Target, a group 1 truncated hemoglobin from Alphaproteobacteria (possibly one domain of it): MTNLYTQIGGEPAVDAAVDIFYDKINSEKSLDPFFADIDMPQQRSKMKKFLTLLMTGKAENSGEYMRRSHQNLGQKGINDTHFDTVGNLLKETLEELSVPGDFIGQILGAVESLRDPVLNR
Starting binder, a nanobody: QVQLQESGGGLVQAGGSLRLSCAASGYTVSDLRMGWYRQAPGKEREFVAAIFRNGFTTYADSVKGRFTISRDNAKNTVYLQMNSLKPEDTAVYYCAALEKGSRRYDYWGQGTQVTVSS

Modelled complex:
């Protein structure tokens, strides 16, 4: 059985996705407080691993990881609007990589389940 | 400013092949996302193929397996090899470029006509 990771081109496709996604994040001023002072090489590596897990269907227990990884964002005022913005940028990224709509829906559905963990609620 | 010039279009019989070229100036193509779009009369411009900065490529479903996008950094040029051409591939083909940090293609060529006869 071929998973989404293999179907979209494996590691090179995920690398392109991470590159595009963070270009979009950096151009979105409303998100600046949440991405200031992060180690971008490390953050890109974490995102590459995260997307790979989502695309291979191995993202079990990601909610607790996301909750712990995002505990400081509440202090910076992260809210539903910011979450929606990030999700839309990811959607745009996947569309630009020609990911089939069915798979985009599956990825965004998995991301939606992370809303409460990321927002610490 | 990035300037893009397409070439290689023309008239070809169904089943034939053409190679489009897009020469860039004002920027290095390996630092750009480069893409090909096409527009048939009375239709919206549609995506054909893209090559990303890291060399990854994507294609519209309608051309996958028949078209190949490639990049020659020494000539600062992007190519679209079009094989097994069909009449429905008839369109004006545009080269486009997107700079790092941009959300949309900001630079477009003038277009080159491809006509596929039956």
């Amino acid at each position: 059985m071929t998973n989404l990771y293999t179907q979209i081109g494996g590691e090179p496709a995920v690398d392109a996705a991470v590159d595009i996604f963070y270009d979009k994040i950096n151009s979105e001023k409303s998100l600046d407080p949440f991405f200031a002072d992060i180690d971008m090489p490390q953050q890109r590596s974490k995102m590459k691993k995260f997307l790979t897990l989502l695309m291979t269907g191995k993202a079990e227990n990601s909610g607790e990881y996301m909750r712990r990884s995002h505990q400081n964002l509440g202090q910076k005022g992260i809210n539903d609007t910011h979450f929606d913005t990030v999700g839309n940028l990811l959607k745009e990224t996947l569309e630009e990589l020609s990911v089939p709509g069915d798979f985009i829906g599956q990825i965004l559905g998995a991301v939606e389940s992370l809303r409460d963990p990321v927002l610490n609620r | 400013q990035v300037q893009l010039q397409e070439s290689g279009g023309g008239l070809v019989q169904a089943g034939g092949s053409l190679r489009l070229s897009c020469a860039a100036s004002g920027y290095t193509v390996s630092d750009l996302r480069m893409g090909w779009y096409r527009q048939a009369p009375g239709k919206e411009r549609e995506f054909v193929a893209a090559i990303f900065r890291n060399g990854f490529t994507t294609y519209a479903d309608s051309v996958k397996g028949r078209f190949t996008i490639s990049r020659d950094n020494a000539k600062n040029t992007v190519y679209l090899q079009m094989n097994s051409l069909k009449p429905e591939d008839t369109a004006v083909y545009y080269c486009a470029a997107l700079e790092k940090g941009s959300r949309r293609y900001d630079y477009w060529g003038q277009g080159t006509q491809v006509t596929v006869s039956s």

Everything below, structures and outcomes alike, was computed rather than measured, and experiments might show different binding effects. Residues are numbered sequentially along each chain.

The site on the target is mostly helical. It offers a greasy patch (I8, P12, A13, A16, I20 and L97) bordered by acids (D19, D23, E28 and E96), with one basic residue, K24, among them. In the starting model, binder F52 and F56 in CDR2 covered the patch, and T58 rested against L97 and S98. The side chain of N54 hydrogen-bonded to the backbone of P12. Among the charged residues, R33 in CDR1 paired with E96 and lay against I20, R53 in CDR2 paired with D19 and D23, and R103 in CDR3 paired with E28 despite sitting near K24. K100 lay against D23.

## Candidate 1: S102Q

This CDR3 mutation exchanged a small polar residue for a longer one. S102 had made no lasting contact with the target. The modelled interface improved, and S102Q became part of the incumbent. Q102 did not reach the target either; the one gain seen was a hydrogen bond between binder T58 and target S98. The contacts don't show how the mutation would have caused it.

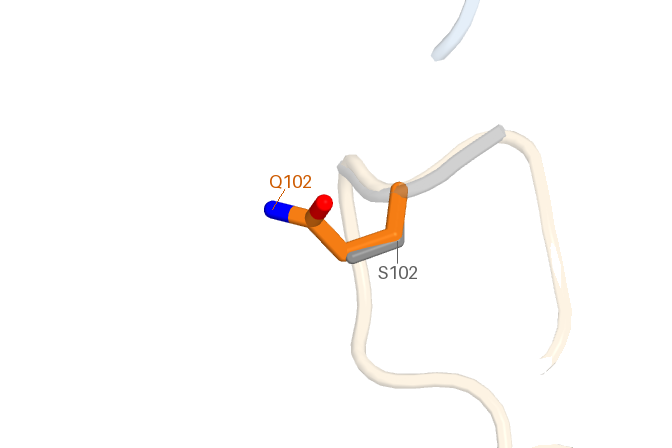
Close-up of S102Q, with the old side chain in gray and the new one in orange; no target residue is close enough to be drawn. These views use one predicted model apiece and draw its polar contacts as dashes; a bond that most other predictions lack is treated as absent in the text.

## Candidate 2: L98K

At the start of CDR3, L98 gave way to lysine, a charged residue in place of a greasy one. L98 had no lasting contact of its own, though target E96 was nearby. Computed binding went down sharply, and the incumbent stayed. The model no longer placed the binder reliably, so there were no new contacts to read. A lysine near an acid might have been expected to help, and the contacts do not explain why it didn't.

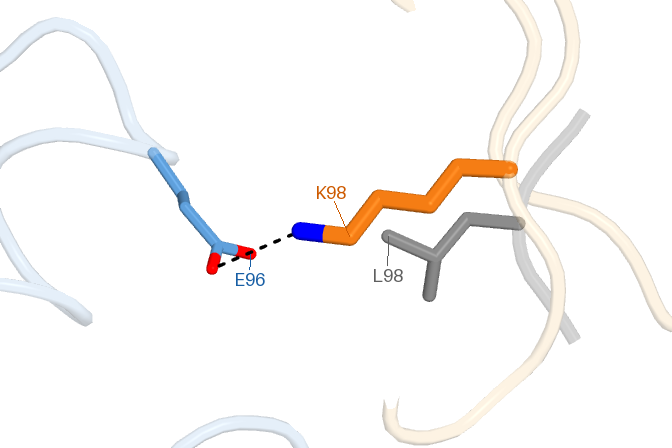
Close-up of L98K, with target E96 drawn.

## Candidate 3: F52H + Q102I

F52H put a smaller, more polar ring where F52 had rested on target I20 and L97. Q102I put a greasy residue at a CDR3 position without target contacts. Together they made the modelled interface deteriorate badly, and neither was kept. With no trustworthy placement of the pair, there is no telling which mutation was responsible.

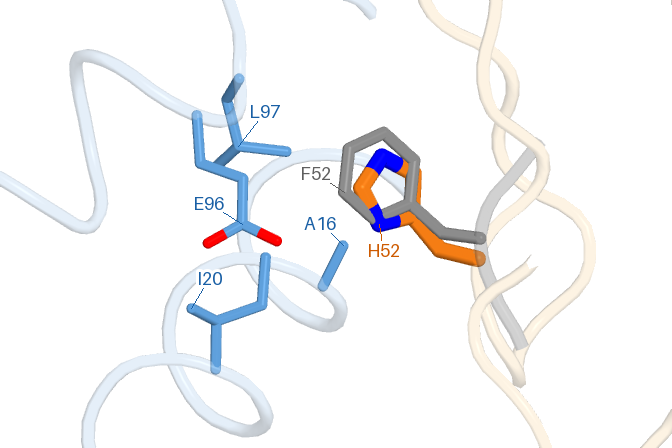
Close-up of F52H, with target A16, I20, E96 and L97 drawn.

## Candidate 4: F52H + D106G

Here F52H came with D106G, which removed an acidic side chain from a CDR3 position that did not touch the target. F52 still lay on I20 and L97 in the incumbent. This time computed binding rose by a large margin, and both mutations were carried forward. H52 sat against A16, D19 and I20 and hydrogen-bonded to D19, a plausible benefit of a ring that is both flat and polar.

Other contacts shifted too. R53 now also lay against D19, and the backbone of R103 hydrogen-bonded to K24. R33 exchanged its salt bridge with E96 for a hydrogen bond to that residue's backbone, while the T58 bond to S98 and a K100 salt bridge with D23 were lost. The share owed to D106G is unknown.

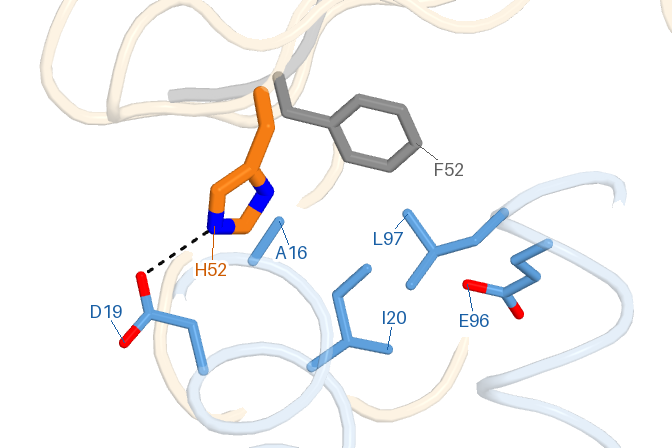
Close-up of F52H, with target A16, D19, I20, E96 and L97 drawn.

## Candidate 5: N54V

N54, in CDR2, used its side chain to hydrogen-bond to the backbone of target P12. Valine is of similar size but greasy. The modelled interface deteriorated severely, and N54 stayed. No dependable pose came out of the prediction. The likely reason is that valine's side chain cannot form the hydrogen bond that asparagine supplied.

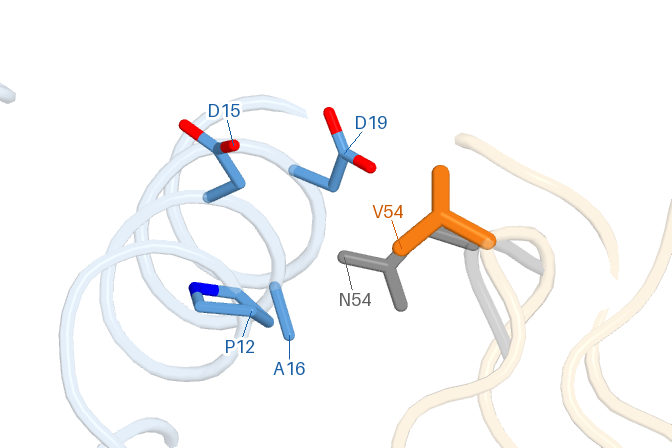
Close-up of N54V, laid onto the earlier design's pose, with target P12, D15, A16 and D19 drawn.

## Candidate 6: R33M + F56V

R33M removed a charge that lay over I20 and hydrogen-bonded to the backbone of E96. F56V trimmed the ring that covered I8, P12, A13, A16 and L97. Computed binding fell steeply, leaving the incumbent unchanged. The binder could not be placed with any certainty. Valine is probably too small to cover a patch that wide, but the loss of arginine may have mattered as much.

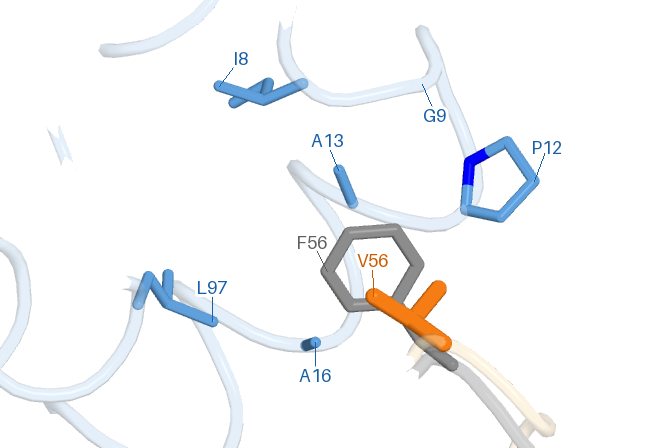
Close-up of F56V, with target I8, G9, P12, A13, A16 and L97 drawn.

## Candidate 7: F56Y + L98R

F56Y added a hydroxyl to the ring over the greasy patch. L98R placed a positive charge where leucine had made only slight contact with E96. The modelled interface improved, and the pair joined the incumbent. Y56 kept all of the phenylalanine's contacts and added a hydrogen bond to the backbone of I8. R98 formed a salt bridge with E96, though close to the like-charged K24, and R33 regained its own salt bridge with E96. Both new side chains gained polar contacts, so the credit cannot be divided.

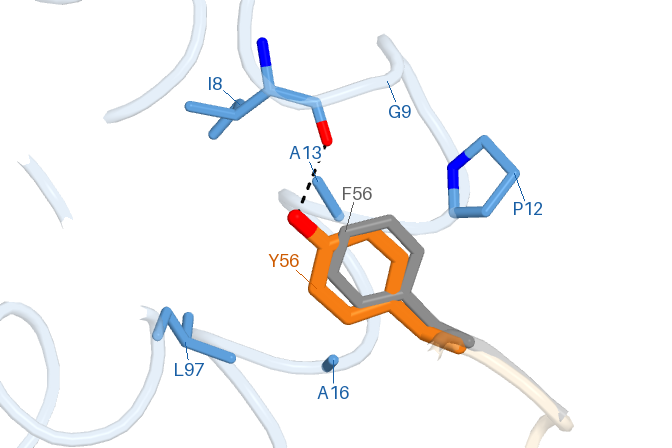
Close-up of F56Y, with target I8, G9, P12, A13, A16 and L97 drawn.

## Candidate 8: Y56N + Y59N

Both mutations replaced a CDR2 tyrosine with asparagine. Y56 covered the greasy patch and bonded to the backbone of I8; Y59 met S98 through its own backbone. Computed binding dropped drastically, and both tyrosines remained. The model offered no credible pose. Asparagine has no ring to spread over the patch, which is a likely cause at position 56, though Y59N may have contributed.

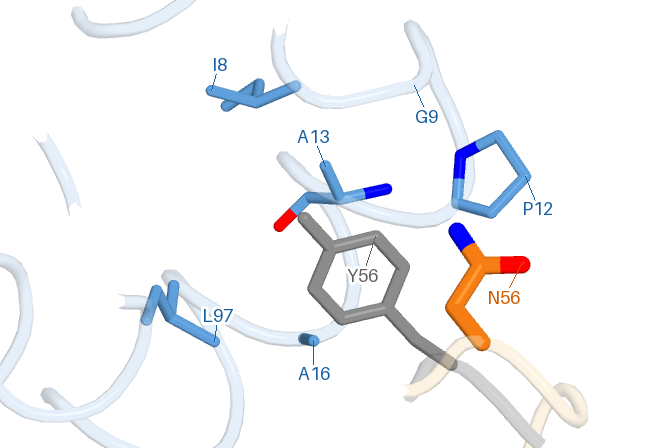
Close-up of Y56N, laid onto the earlier design's pose, with target I8, G9, P12, A13, A16 and L97 drawn.

## Candidate 9: Y59F

Y59F removed only the hydroxyl from a tyrosine whose one listed contact was a backbone hydrogen bond to S98. Computed binding held level, and the incumbent kept Y59. F59 made the same backbone bond, which fits a contact that does not depend on the side chain's hydroxyl.

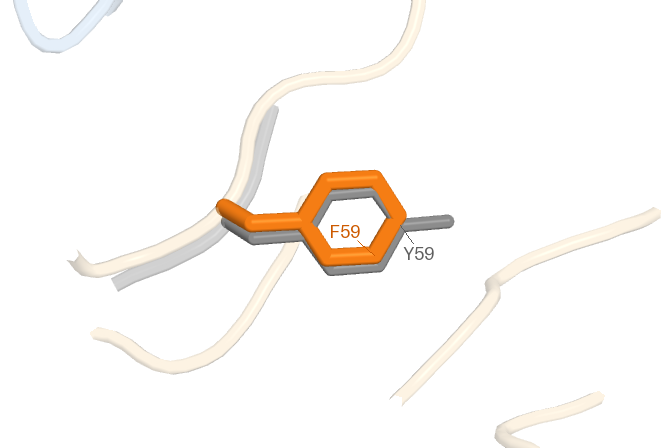
Close-up of Y59F; no target residue is close enough to be drawn.

## Candidate 10: R33I + R98K

R33I replaced an arginine that lay on I20 and held E96 by both a salt bridge and a hydrogen bond to its backbone. R98K kept the positive charge that paired with E96. The modelled interface deteriorated, though not drastically, and the mutations were dropped. K98 preserved its salt bridge, whereas I33 only grazed I20 and D23. H52 moved from D19 toward L97, and T58 let go of S98. The likeliest loss is the arginine's charge at position 33, since isoleucine cannot pair with E96.

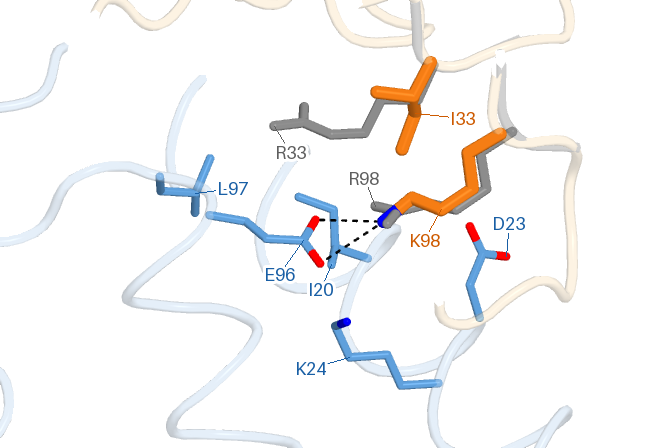
Close-up of R33I and R98K, with target I20, D23, K24, E96 and L97 drawn.

## Candidate 11: H52I

H52I exchanged the polar ring for a branched greasy side chain. H52 had rested on A16, D19 and I20 and hydrogen-bonded to D19. Computed binding went down by a wide margin, so H52 was retained. The predicted complex lost its definition. Isoleucine has neither a ring nor a polar group to offer D19, which probably explains the fall.

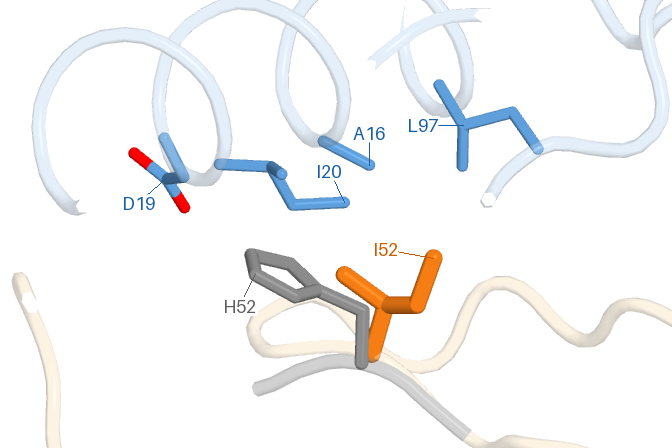
Close-up of H52I, laid onto the earlier design's pose, with target A16, D19, I20 and L97 drawn.

## Candidate 12: Y56N + R98E

Y56N again removed the ring over the greasy patch, along with its bond to I8. R98E reversed the charge that paired with E96. The modelled interface deteriorated greatly, and the incumbent stood. No reliable arrangement emerged. A glutamate near E96 would be expected to repel it, but the missing ring could account for the result as well.

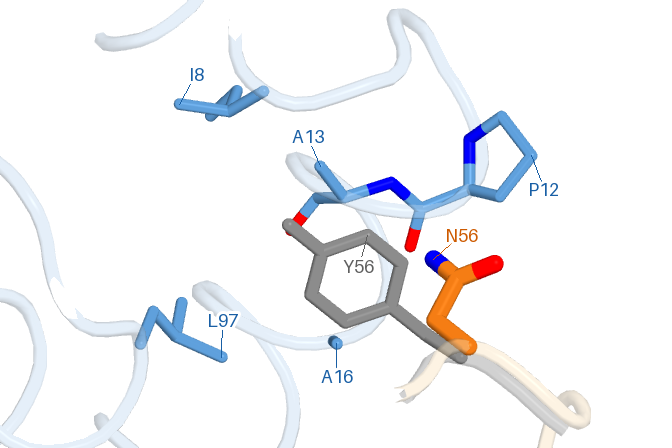
Close-up of Y56N, laid onto the earlier design's pose, with target I8, P12, A13, A16 and L97 drawn.

## Candidate 13: R33K + R53P

R33K kept the charge facing E96 on a different side chain. R53P removed the charge that paired with D19 and D23. Computed binding sank far below the incumbent's, and both arginines stayed. The binder's position became uncertain. Proline cannot pair with either acid, a probable part of the loss, though R33K was not tested separately here.

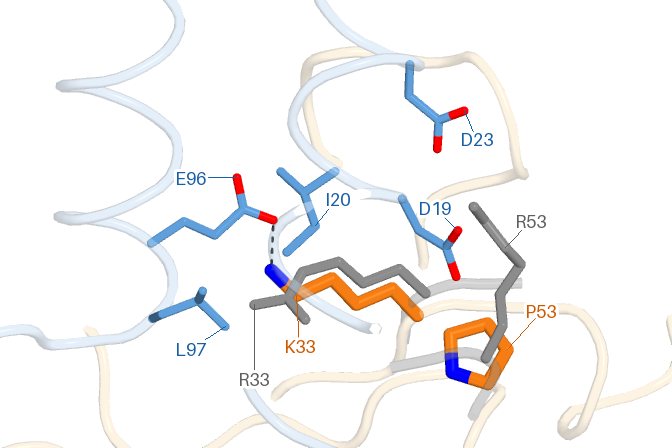
Close-up of R33K and R53P, with target D19, I20, D23, E96 and L97 drawn.

## Candidate 14: N54H + R103A

N54H replaced the side chain that bonded to the backbone of P12. R103A cut back an arginine that paired with E28 and E92, lay on K24 and L89, and hydrogen-bonded to K24 through its backbone. The modelled interface deteriorated heavily, so neither was adopted. No firm pose was left to inspect. Alanine carries no charge for the two glutamates, but N54H may share the blame.

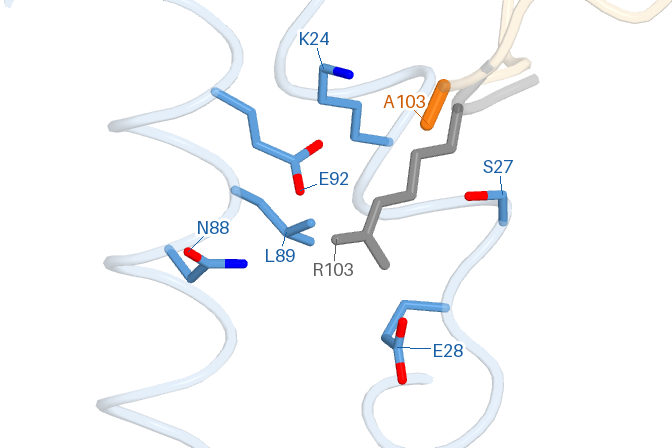
Close-up of R103A, laid onto the earlier design's pose, with target K24, S27, E28, N88, L89 and E92 drawn.

## Candidate 15: R53K + R103L

R53K kept a positive charge beside D19 and D23. R103L put a greasy side chain where arginine had paired with E28 and E92. Once more computed binding went down a long way, and the incumbent held. The model could not settle the complex. Leucine's lack of charge is the simpler suspect, but R53K cannot be cleared.

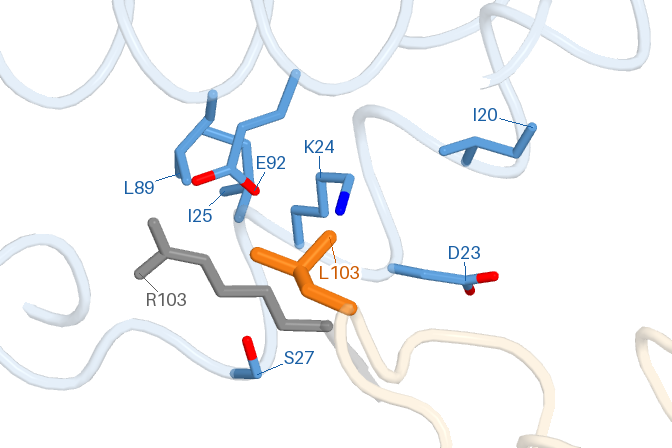
Close-up of R103L, laid onto the earlier design's pose, with target I20, D23, K24, I25, S27, L89 and E92 drawn.

## Candidate 16: H52K

H52K traded the ring on A16, D19 and I20 for a flexible, positively charged chain. The hydrogen bond to D19 was at stake as well. The modelled interface deteriorated markedly, and H52 remained. The placement was not dependable. A positive charge near D19 was evidently not enough in the model, perhaps because lysine has no ring to lay on the helix.

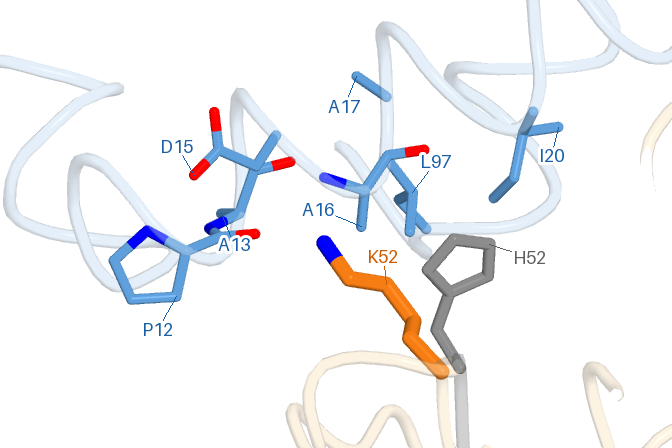
Close-up of H52K, laid onto the earlier design's pose, with target P12, A13, D15, A16, A17, I20 and L97 drawn.

## Candidate 17: H52R

H52R tried the longer arginine in the same place, against the same contacts with A16, D19 and I20. Computed binding plunged, and the mutation was not kept. Again the pose was unreliable. Arginine, too, is charged but not aromatic, and its bulk may fit poorly here.

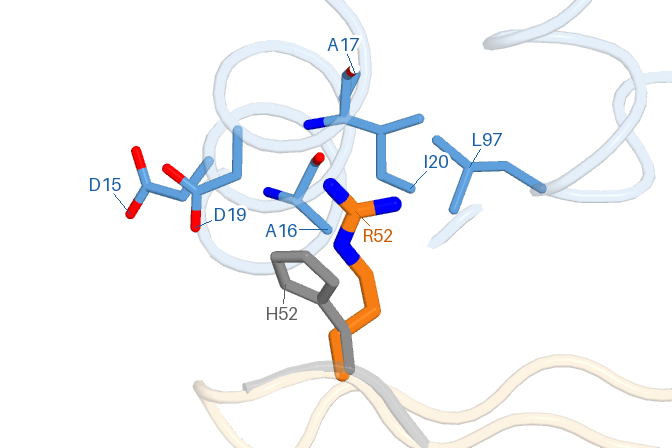
Close-up of H52R, laid onto the earlier design's pose, with target D15, A16, A17, D19, I20 and L97 drawn.

## Candidate 18: R33K + R104L

R33K again put lysine in place of the arginine that held E96 and lay on I20. R104L removed a charge that had only slight contact with E92. The modelled interface deteriorated strongly, leaving the incumbent as it was. K33 kept the salt bridge with E96 but not the arginine's other contacts, and T58 came away from S98. Lysine's single charged group may be a poorer substitute for arginine here, though R104L may also have contributed.

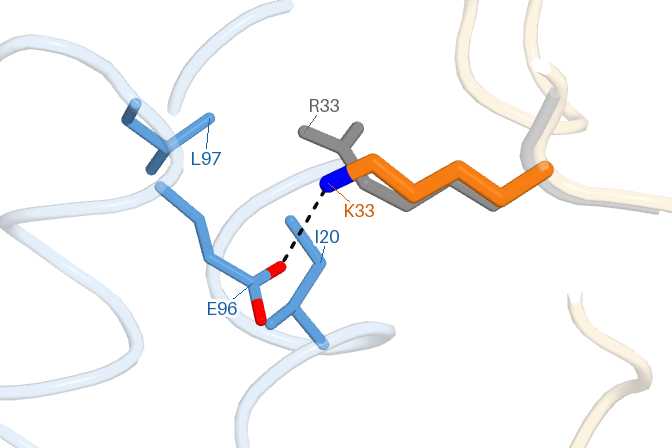
Close-up of R33K, with target I20, E96 and L97 drawn.

## The best design and what the target wants

The best design was the incumbent set by candidate 7, carrying F52H, F56Y, L98R, S102Q and D106G. Its computed binding was far above the starting nanobody's.

Final binder: QVQLQESGGGLVQAGGSLRLSCAASGYTVSDLRMGWYRQAPGKEREFVAAIHRNGYTTYADSVKGRFTISRDNAKNTVYLQMNSLKPEDTAVYYCAAREKGQRRYGYWGQGTQVTVSS

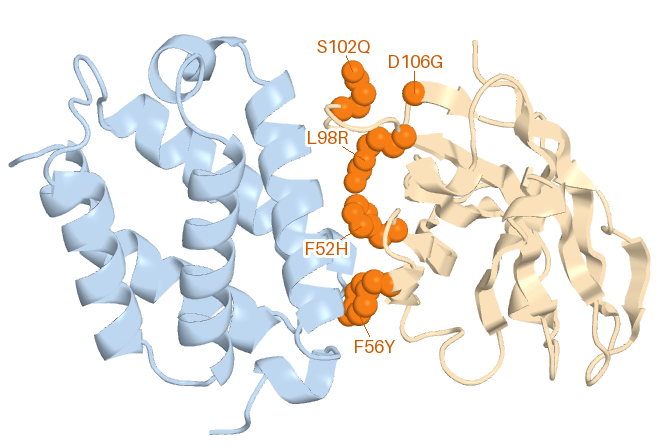
The whole final complex, with the target in pale blue, the binder in pale orange and the side chains that differ from the start as orange spheres.

The predictions favor a binder that covers the greasy patch with aromatic rings and meets the surrounding acids with arginines. Position 56 wants a large ring: phenylalanine served and tyrosine came with an improvement, while valine and asparagine appeared only in losing pairs. Position 52 favors histidine, which can rest on the helix and bond to D19. Isoleucine, lysine and arginine each failed there alone, yet histidine itself won or lost depending on its partner mutation.

Position 54 needs a side chain that can hydrogen-bond to the backbone of P12. Valine failed alone, and histidine failed in a pair. Arginine is the safest choice at 33, facing E96, at 53, facing D19 and D23, and at 103, facing E28 and E92, although every replacement at these positions was tested alongside another mutation. Lysine did not stand in well for arginine in the pairs at 33 or 53.

Position 98 is less settled. Arginine paired with E96 in the best design, but lysine failed when it replaced the original leucine. Position 59 tolerates phenylalanine, since its contact runs through the backbone. The main things to avoid are small or non-aromatic side chains over the patch and the loss of positive charge beside the acids.